# Fitting a helical minibinder to a sponge chromo domain protein

A surface that mixes lysines and arginines with aromatic rings poses two problems: a binder must pair charges that water already solvates well, and fit closely against flat side chains. Here the surface belonged to a chromo domain-containing protein from *Amphimedon queenslandica*, and the binder had 94 residues. All structures and outcomes below came from prediction, not measurement, and real binding may differ.

Target sequence: MARKCKQTVTAGFYKELHEKEEFVEKNDQCLVVSGNETDVYEVERLIDKKVKKGHVVYLVLWKGYSKEEATWVPAEDITATAIRLYHDPDPCRRVLMDDISTLRSSLQFSLKSGILRRRKISIPFHRHTFNYLFNDKGEAVKCKPGKLYVRADFPSQYFEDSFFNFYNKFGEGCCVEFPIYMYSHVSYHQKSFYCDKTPRTRGFNETLSLTIVKSFQS

Starting binder: SLSPEELIKKVEEKKPQFKEIIDESDDPELTVEVIEEIEELMEQLEKAEEESEDEEEIDRLMNAYFELSDLYHQAEHDFDYLEQEEKIKEAANQ

Co-folded model of the target and the binder:
């Protein structure tokens, strides 16, 4: 319903709501406080982090704005609560269940498709959902940004064993070999500079990259 | 074109050059060149992986691909940041 009836929300609307809440203790909210501490903006969540010349910046999704409006903000201008929720998030139920469904489907599709033992895939998957499901799990891999996740790292309430195998009635087929390499990241849309004379268009997708290895049985 | 071993060697030689630009350069044109060169190398690695029948070689090609993918995402972050900085600078000059 909300997506069918949604209105375009202007920047002014959320600034007005934020100003009405200015007496709330700022350290307990997800906020950005600019330069002189007079401009305060409400944060939906932090999407990504980078370090440039030793300085930490975060990509901020502004409450009530589209992802294309997200901007990079220095860590010193962001409240501790917003930064904590980047690392220890609490995603809404609908987004969580949609992302879980996507991962379940991609595992099954990979098992049912192709003859290759090893398959690299990328799926849309929100970073805060990934961190909620897999925070503090997985084994780091030298020189790689992702981690190796064992079967036990997948919450059993969301990932039944049946999502990790595909066998016919003769016991022929395959299953996913654990551990699974997973890398949660942001993919940015970059277009060729002046390749077709169009202006650059900004965009990004929150992405989960996986390496699926199949074990075959007959 | 390059053999899988030559391709892996080229990736190892290029990685520190890419990292230096990503970490230190404020020139978005250099960052675009890094992105484009990484895309070309990753395409070549994927093709070599598909054509290989040697599991050891496939593993090495995949590892090189993952290492470049990390730099690719870092370069994409950097380019998006640098584009924002250019807009801020242009707005301040008006």
């Amino acid at each position: 319903m909300a997506r069918k009836c949604k209105q375009t929300v202007t920047a002014g609307f959320y600034k007005e709501l934020h100003e009405k809440e200015e007496f709330v203790e700022k350290n307990d909210q997800c906020l950005v406080v600019s330069g002189n501490e007079t401009d305060v903006y409400e944060v939906e969540r932090l999407i990504d982090k980078k370090v440039k010349k030793g300085h930490v910046v975060y990509l901020v999704l502004w409450k009530g704005y589209s992802k294309e409006e997200a901007t990079w903000v220095p860590a010193e201008d962001i409240t501790a609560t917003a930064i904590r929720l980047y690392h220890d998030p609490d995603p809404c139920r609908r987004v969580l269940m949609d992302d879980i469904s996507t991962l379940r489907s991609s595992l099954q599709f990979s098992l049912k498709s192709g003859i290759l033992r090893r398959r690299k895939i990328s799926i849309p998957f929100h970073r805060h959902t990934f961190n909620y499901l897999f925070n503090d799990k997985g084994e780091a891999v030298k020189c790689k940004p992702g981690k190796l996740y064992v079967r036990a790292d997948f919450p059993s309430q969301y990932f039944e064993d049946s999502f990790f195998n595909f066998y016919n009635k003769f016991g022929e087929g395959c299953c996913v070999e654990f551990p699974i390499y997973m890398y949660s990241h942001v993919s940015y849309h970059q277009k060729s500079f002046y390749c077709d004379k169009t202006p650059r268009t900004r965009g990004f997708n929150e992405t989960l990259s996986l390496t699926i290895v199949k074990s075959f049985q007959s | 074109s390059l053999s899988p071993e030559e391709l892996i060697k080229k990736v190892e030689e290029k990685k520190p050059q890419f990292k230096e630009i990503i970490d230190e350069s404020d020139d978005p044109e250099l960052t675009v060149e890094v992105i484009e060169e990484i895309e070309e190398l990753m395409e070549q690695l994927e093709k070599a992986e598909e054509e290989s029948e040697d599991e050891e070689e496939i593993d090495r090609l995949m590892n090189a691909y993952f290492e470049l993918s990390d730099l690719y995402h870092q370069a994409e972050h950097d380019f998006d940041y640098l584009e924002q900085e250019e807009k801020i600078k242009e707005a301040a000059n008006q």

Each mutant was compared with the baseline, the best design up to that point. Mutations always refer to the binder.

## Glu24His + Ser25Asn + Asp59Glu

Glu24 grazed target Lys52 and Lys53, the backbone of Ser25 hydrogen-bonded to Lys52, and Asp59 had no steady partner. Computed binding was essentially unchanged, so the baseline stayed. Asn25 kept the hydrogen bond, probably because it required no particular side chain.

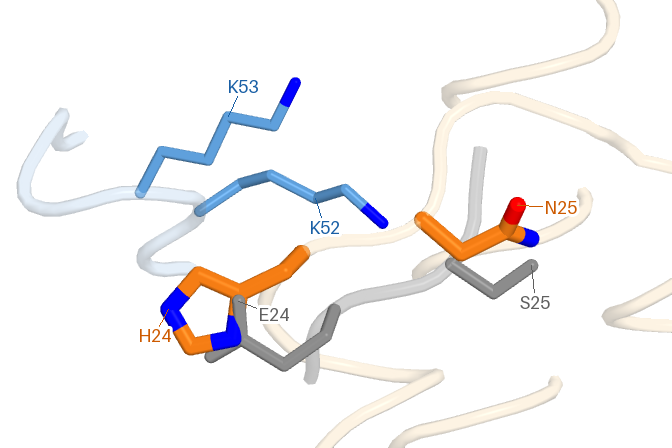
Glu24His and Ser25Asn near target Lys52 and Lys53, with old side chains gray, new ones orange and target residues blue. The close-ups each come from a single predicted structure, whose polar contacts are dashed; a bond that most other predictions lack is treated as absent in the text.

## Glu24Ser + Asp78Glu + Phe79Met

Asp78, in helix 3, packed and formed salt bridges with target Lys50 and Lys52; Glu24 and Phe79 contributed little contact. Predicted affinity fell sharply. Glu78 kept both bridges but no longer packed on Lys50, and binder Ile22 lost its backbone bond to Lys52. The longer acid may have fitted poorly, despite new salt bridges elsewhere.

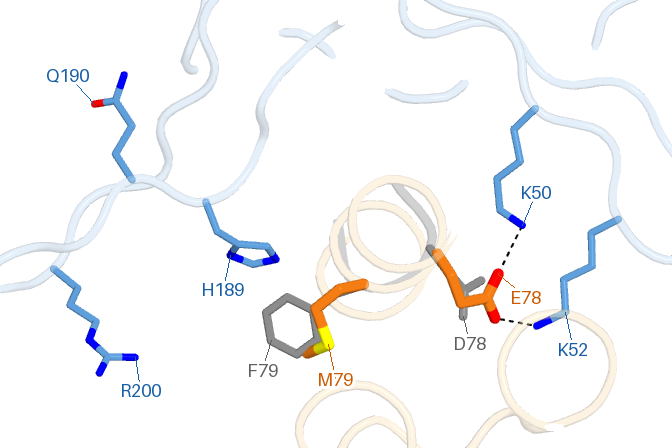
Asp78Glu and Phe79Met with target Lys50, Lys52, His189, Gln190 and Arg200.

## Ile22Val + Ser25Lys

Ile22 and Ser25, at the end of helix 1 and just beyond, both held target Lys52 through their backbones. The mutant was predicted to bind worse. Both bonds disappeared, as did binder Asp78's bridge to Lys52. A new positive charge beside that lysine may have unsettled the loop.

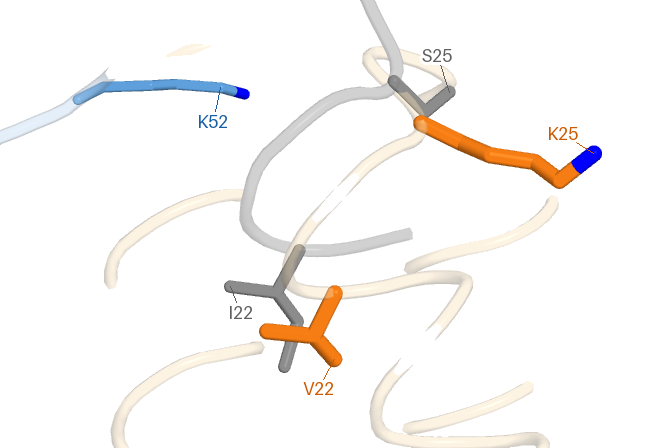
Ser25Lys and Ile22Val beside target Lys52.

## Ser25Trp + Asp70Trp + His73Trp

Ser25 bonded to target Lys52, Asp70 rested on Pro145, and His73 lay against Tyr183 and His185, hydrogen-bonding to the latter. Computed binding went down steeply. All three tryptophans found contacts, but the binder shifted, losing the His185 bond and several polar links to Lys52 and Lys53. Their combined bulk probably prevented the original fit.

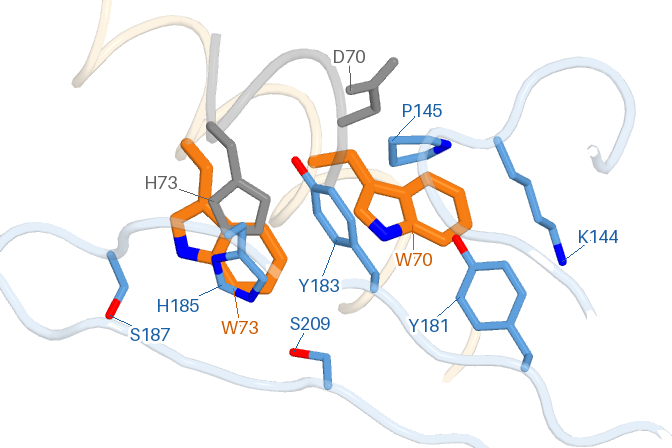
His73Trp and Asp70Trp near target Lys144, Pro145, Tyr181, Tyr183 and His185.

## Glu55Tyr + Asp59Glu + Tyr81Ile

Tyr81 sat against target Lys50, Val57 and Trp72, while Glu55 and Asp59 had no lasting contacts. This was expected to be a much weaker binder, and it could not be placed reliably. Since Asp59Glu had been tolerated earlier, suspicion fell on the other mutations, particularly the loss of the ring at 81.

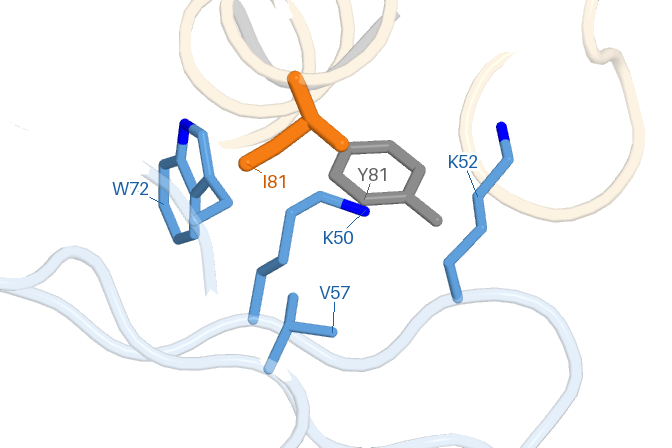
Tyr81Ile, overlaid on the baseline pose, with target Lys50, Lys52, Val57 and Trp72.

## Phe66Met + His73Gln + Asp78Glu

Phe66 packed against target Lys120, Lys144 and Tyr181, His73 against Tyr183 and His185, and Asp78 paired with Lys50 and Lys52. The combination was predicted to impair binding severely. Met66 lost Lys120, Gln73 only brushed its neighbours, and Glu78 again gave up packing on Lys50. Flexible chains probably replaced the rings poorly, although no single mutation could be blamed.

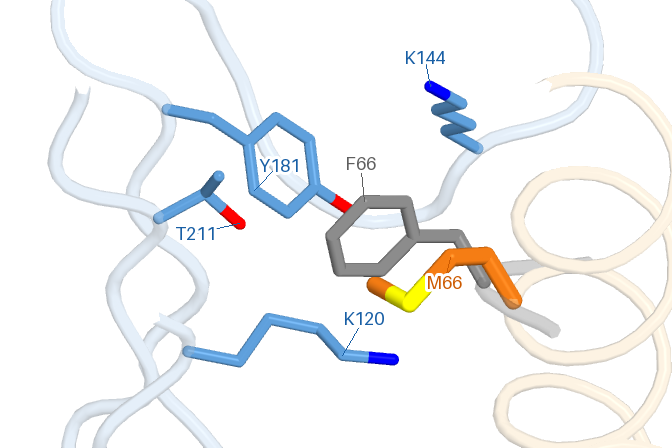
Phe66Met among target Lys120, Lys144, Tyr181 and Thr211.

## Ile22Gln + Glu76Asn + Tyr81Ile

Ile22 bonded to target Lys52, and Tyr81 covered Val57 and Trp72. Glu76 lay on target Tyr188 and hydrogen-bonded to its backbone. Predicted affinity dropped greatly, with no dependable pose. Tyr81Ile was again a suspect, but the shorter Asn76 might also have failed to reach Tyr188.

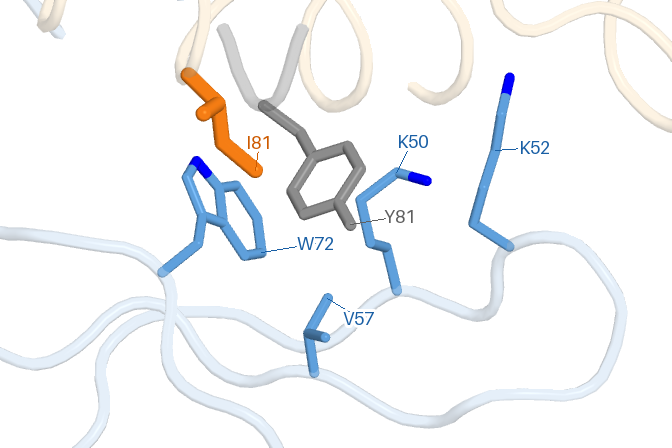
Tyr81Ile, superimposed on the baseline pose, near target Lys50, Lys52, Val57 and Trp72.

## Glu55Gln + Met62Phe + Glu76Lys

Glu55 had no steady partner, Met62 touched target Arg118, and Glu76 engaged Tyr188. The mutant was predicted to bind far worse, and its placement was too uncertain to read contacts. Lysine cannot accept a hydrogen bond as glutamate does, and it added positive charge facing a basic surface; either could have contributed.

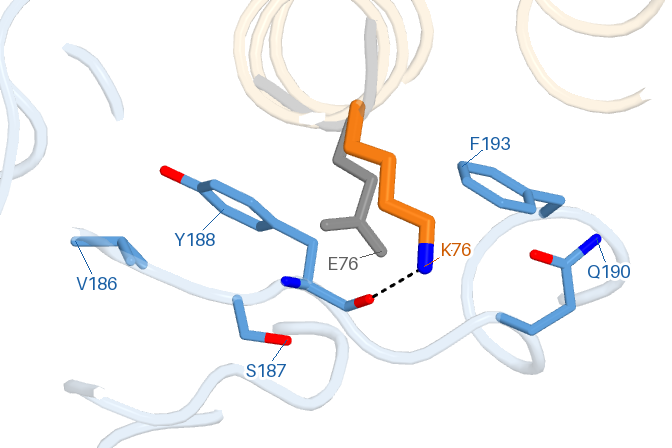
Glu76Lys near target Val186, Ser187, Tyr188, Gln190 and Phe193.

## Met62Glu + Glu83Leu

Met62 packed on target Arg118, whereas Glu83, farther along helix 3, had no stable contact. Computed binding went up, and this mutant became the baseline. Glu62 formed a salt bridge with Arg118, and Leu83 packed on target Gln190 and Tyr194. In binder helix 2, Pro28 and Glu29 also met Tyr194. Charge pairing and a broader interface both plausibly helped, but their shares could not be separated.

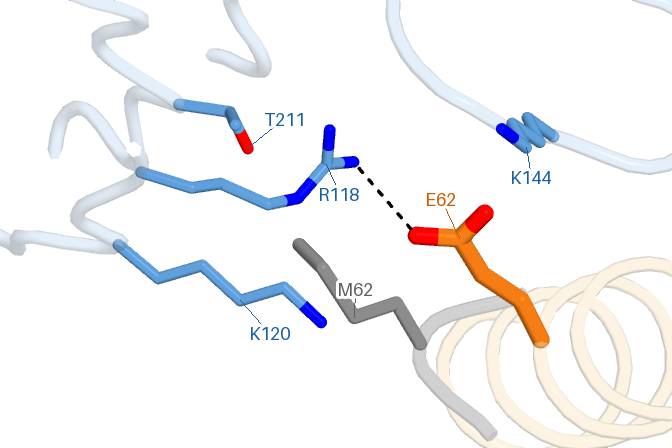
Met62Glu with target Arg118, Lys120, Lys144 and Thr211.

## Asp23Asn + His77Arg + Tyr81Phe

Asp23 shared a backbone hydrogen bond with target Lys53. His77 hydrogen-bonded to target Asp48 and packed on Lys50, Trp72 and Tyr188, while Tyr81 touched Lys50, Lys52, Val57 and Trp72. Predicted affinity rose, and all three mutations were carried forward.

Arg77 kept the packing, formed a salt bridge with Asp48 and reached the backbone of target Lys49. Phe81 retained most of the tyrosine's contacts, suggesting the hydroxyl was dispensable. Asn23 let go of Lys53, but binder Glu24 bonded there instead. The new charge pair seemed the likeliest benefit, though it was not tested alone.

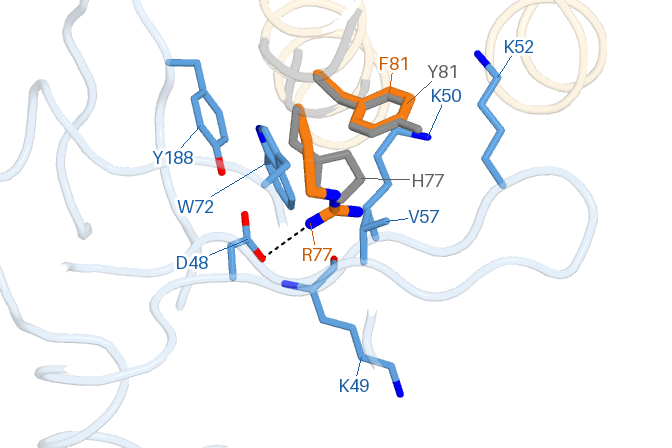
His77Arg and Tyr81Phe with target Asp48, Lys49, Lys50, Lys52, Val57, Trp72 and Tyr188.

## Asn63Asp + Gln74Ala + Leu82Val

Asn63 hydrogen-bonded to target Lys144, Leu82 skimmed Lys52, and Gln74 had no regular partner. The mutant was expected to bind about equally well and was not kept. Asp63 traded the bond for packing on target Cys143, and Glu24's bond to Lys53 lapsed; neither bond appeared essential.

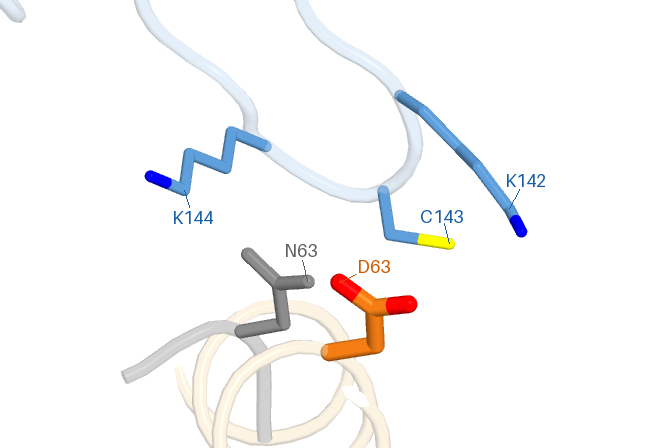
Asn63Asp beside target Lys142, Cys143 and Lys144.

## Asn63Asp + Glu67Ala

Asn63 bonded to target Lys144, and Glu67 rested on Cys143. Predicted affinity held level, leaving the baseline in place. Both replacements made only faint contact, while binder Glu62 gained a salt bridge to Lys144 that may have compensated.

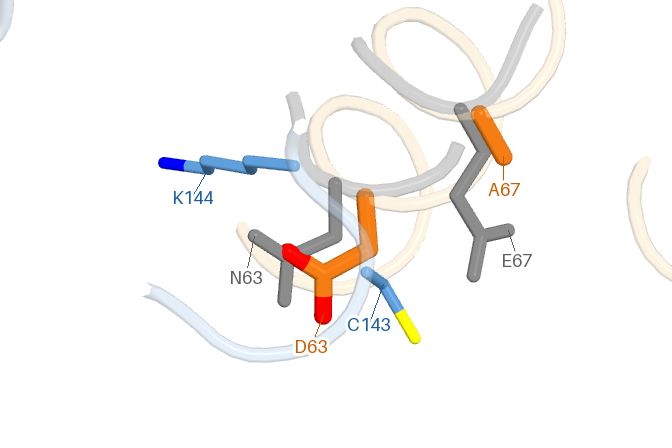
Asn63Asp and Glu67Ala next to target Cys143 and Lys144.

## Glu49Pro + Phe79Glu + Asp80Met

Glu49 paired with target Lys120, and Phe79 by now packed on Gln190, Lys191 and Tyr194. Asp80 hydrogen-bonded to target Trp72 and Gln190, touched Tyr188 and paired with Arg202. Computed binding went down.

Pro49 lost its partner, Glu79 took over the Arg202 bridge, and Met80 packed on target Leu59, Trp72 and Tyr188 without hydrogen bonds. Binder Glu29 and Val32 also left Tyr194. The added packing apparently did not repay these losses.

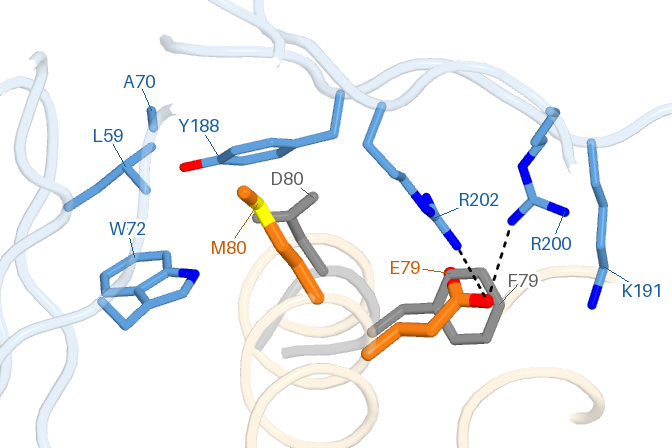
Asp80Met and Phe79Glu near target Leu59, Trp72, Tyr188, Lys191, Arg200 and Arg202.

## Glu24Phe + Arg77Ile

The backbone of Glu24 bonded to target Lys53, and Arg77 engaged Asp48 and Lys49. This pair was predicted to impair binding. Phe24 lost its bond, and Ile77 still packed on target Lys50, Trp72 and Tyr188 but made no polar links. Because Glu24's bond had lapsed harmlessly before, the missing Asp48 bridge was the likelier cause.

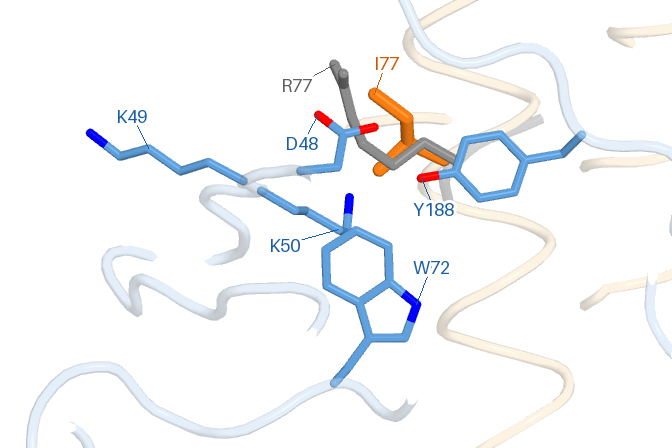
Arg77Ile with target Asp48, Lys49, Lys50, Trp72 and Tyr188.

## Glu67Ala + Glu86Gln + Lys87Arg

Glu67 touched target Cys143, Glu86 grazed Tyr194, and Lys87 had no steady contact. Computed binding hardly moved, so the baseline stood. Ala67 largely withdrew from Cys143, and binder Arg77 lost its bond to target Lys49, suggesting that both contacts were secondary.

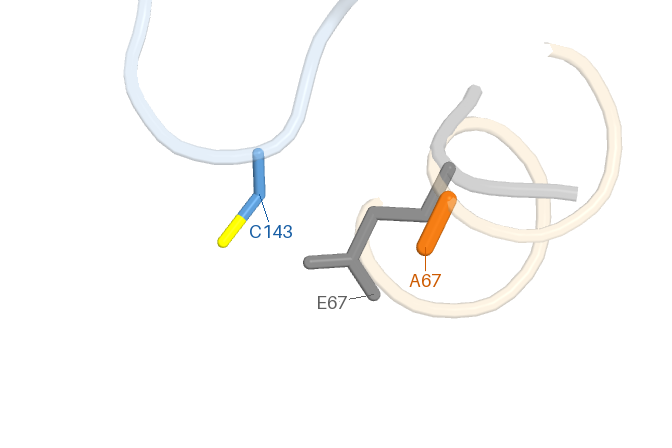
Glu67Ala beside target Cys143.

## The final design and what this target wants

The best design carried Asp23Asn + Met62Glu + His77Arg + Tyr81Phe + Glu83Leu. It was predicted to bind far better than the start, with a confidently modelled interface.

Final binder: SLSPEELIKKVEEKKPQFKEIINESDDPELTVEVIEEIEELMEQLEKAEEESEDEEEIDRLENAYFELSDLYHQAERDFDFLLQEEKIKEAANQ

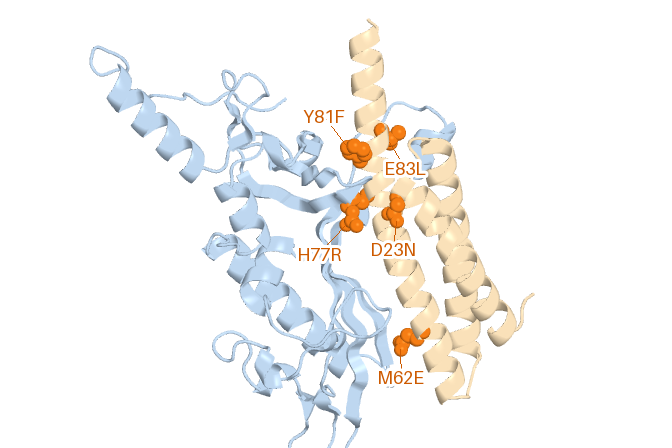
The final complex, with the target pale blue, the binder pale orange and the mutated side chains as orange spheres.

The predictions favored an interface carried by binder helix 3. It worked best with rings at 66, 73 and 81, facing target Tyr181, Tyr183 and Trp72 respectively, and with arginine at 77 to pair with target Asp48. Binder Phe79 and Leu83, helped by helix 2, covered the patch around target Tyr194.

Acids suited the binder's other key positions: Glu76 at the backbone of target Tyr188, Asp78 at Lys50 and Lys52, and Asp80 at Trp72 and Arg202. Binder Glu62 lay among basic residues, although in the final model it packed on target Lys120 instead of bridging to Arg118. Binder positions 63 and 67 were forgiving.

Because mutations came in groups, the warnings are inferences. The predictions disfavored crowding in tryptophans, lengthening Asp78, removing the ring at 81, placing lysine at 25 or 76, and exchanging the charges at 77 or 80 for hydrophobic packing alone.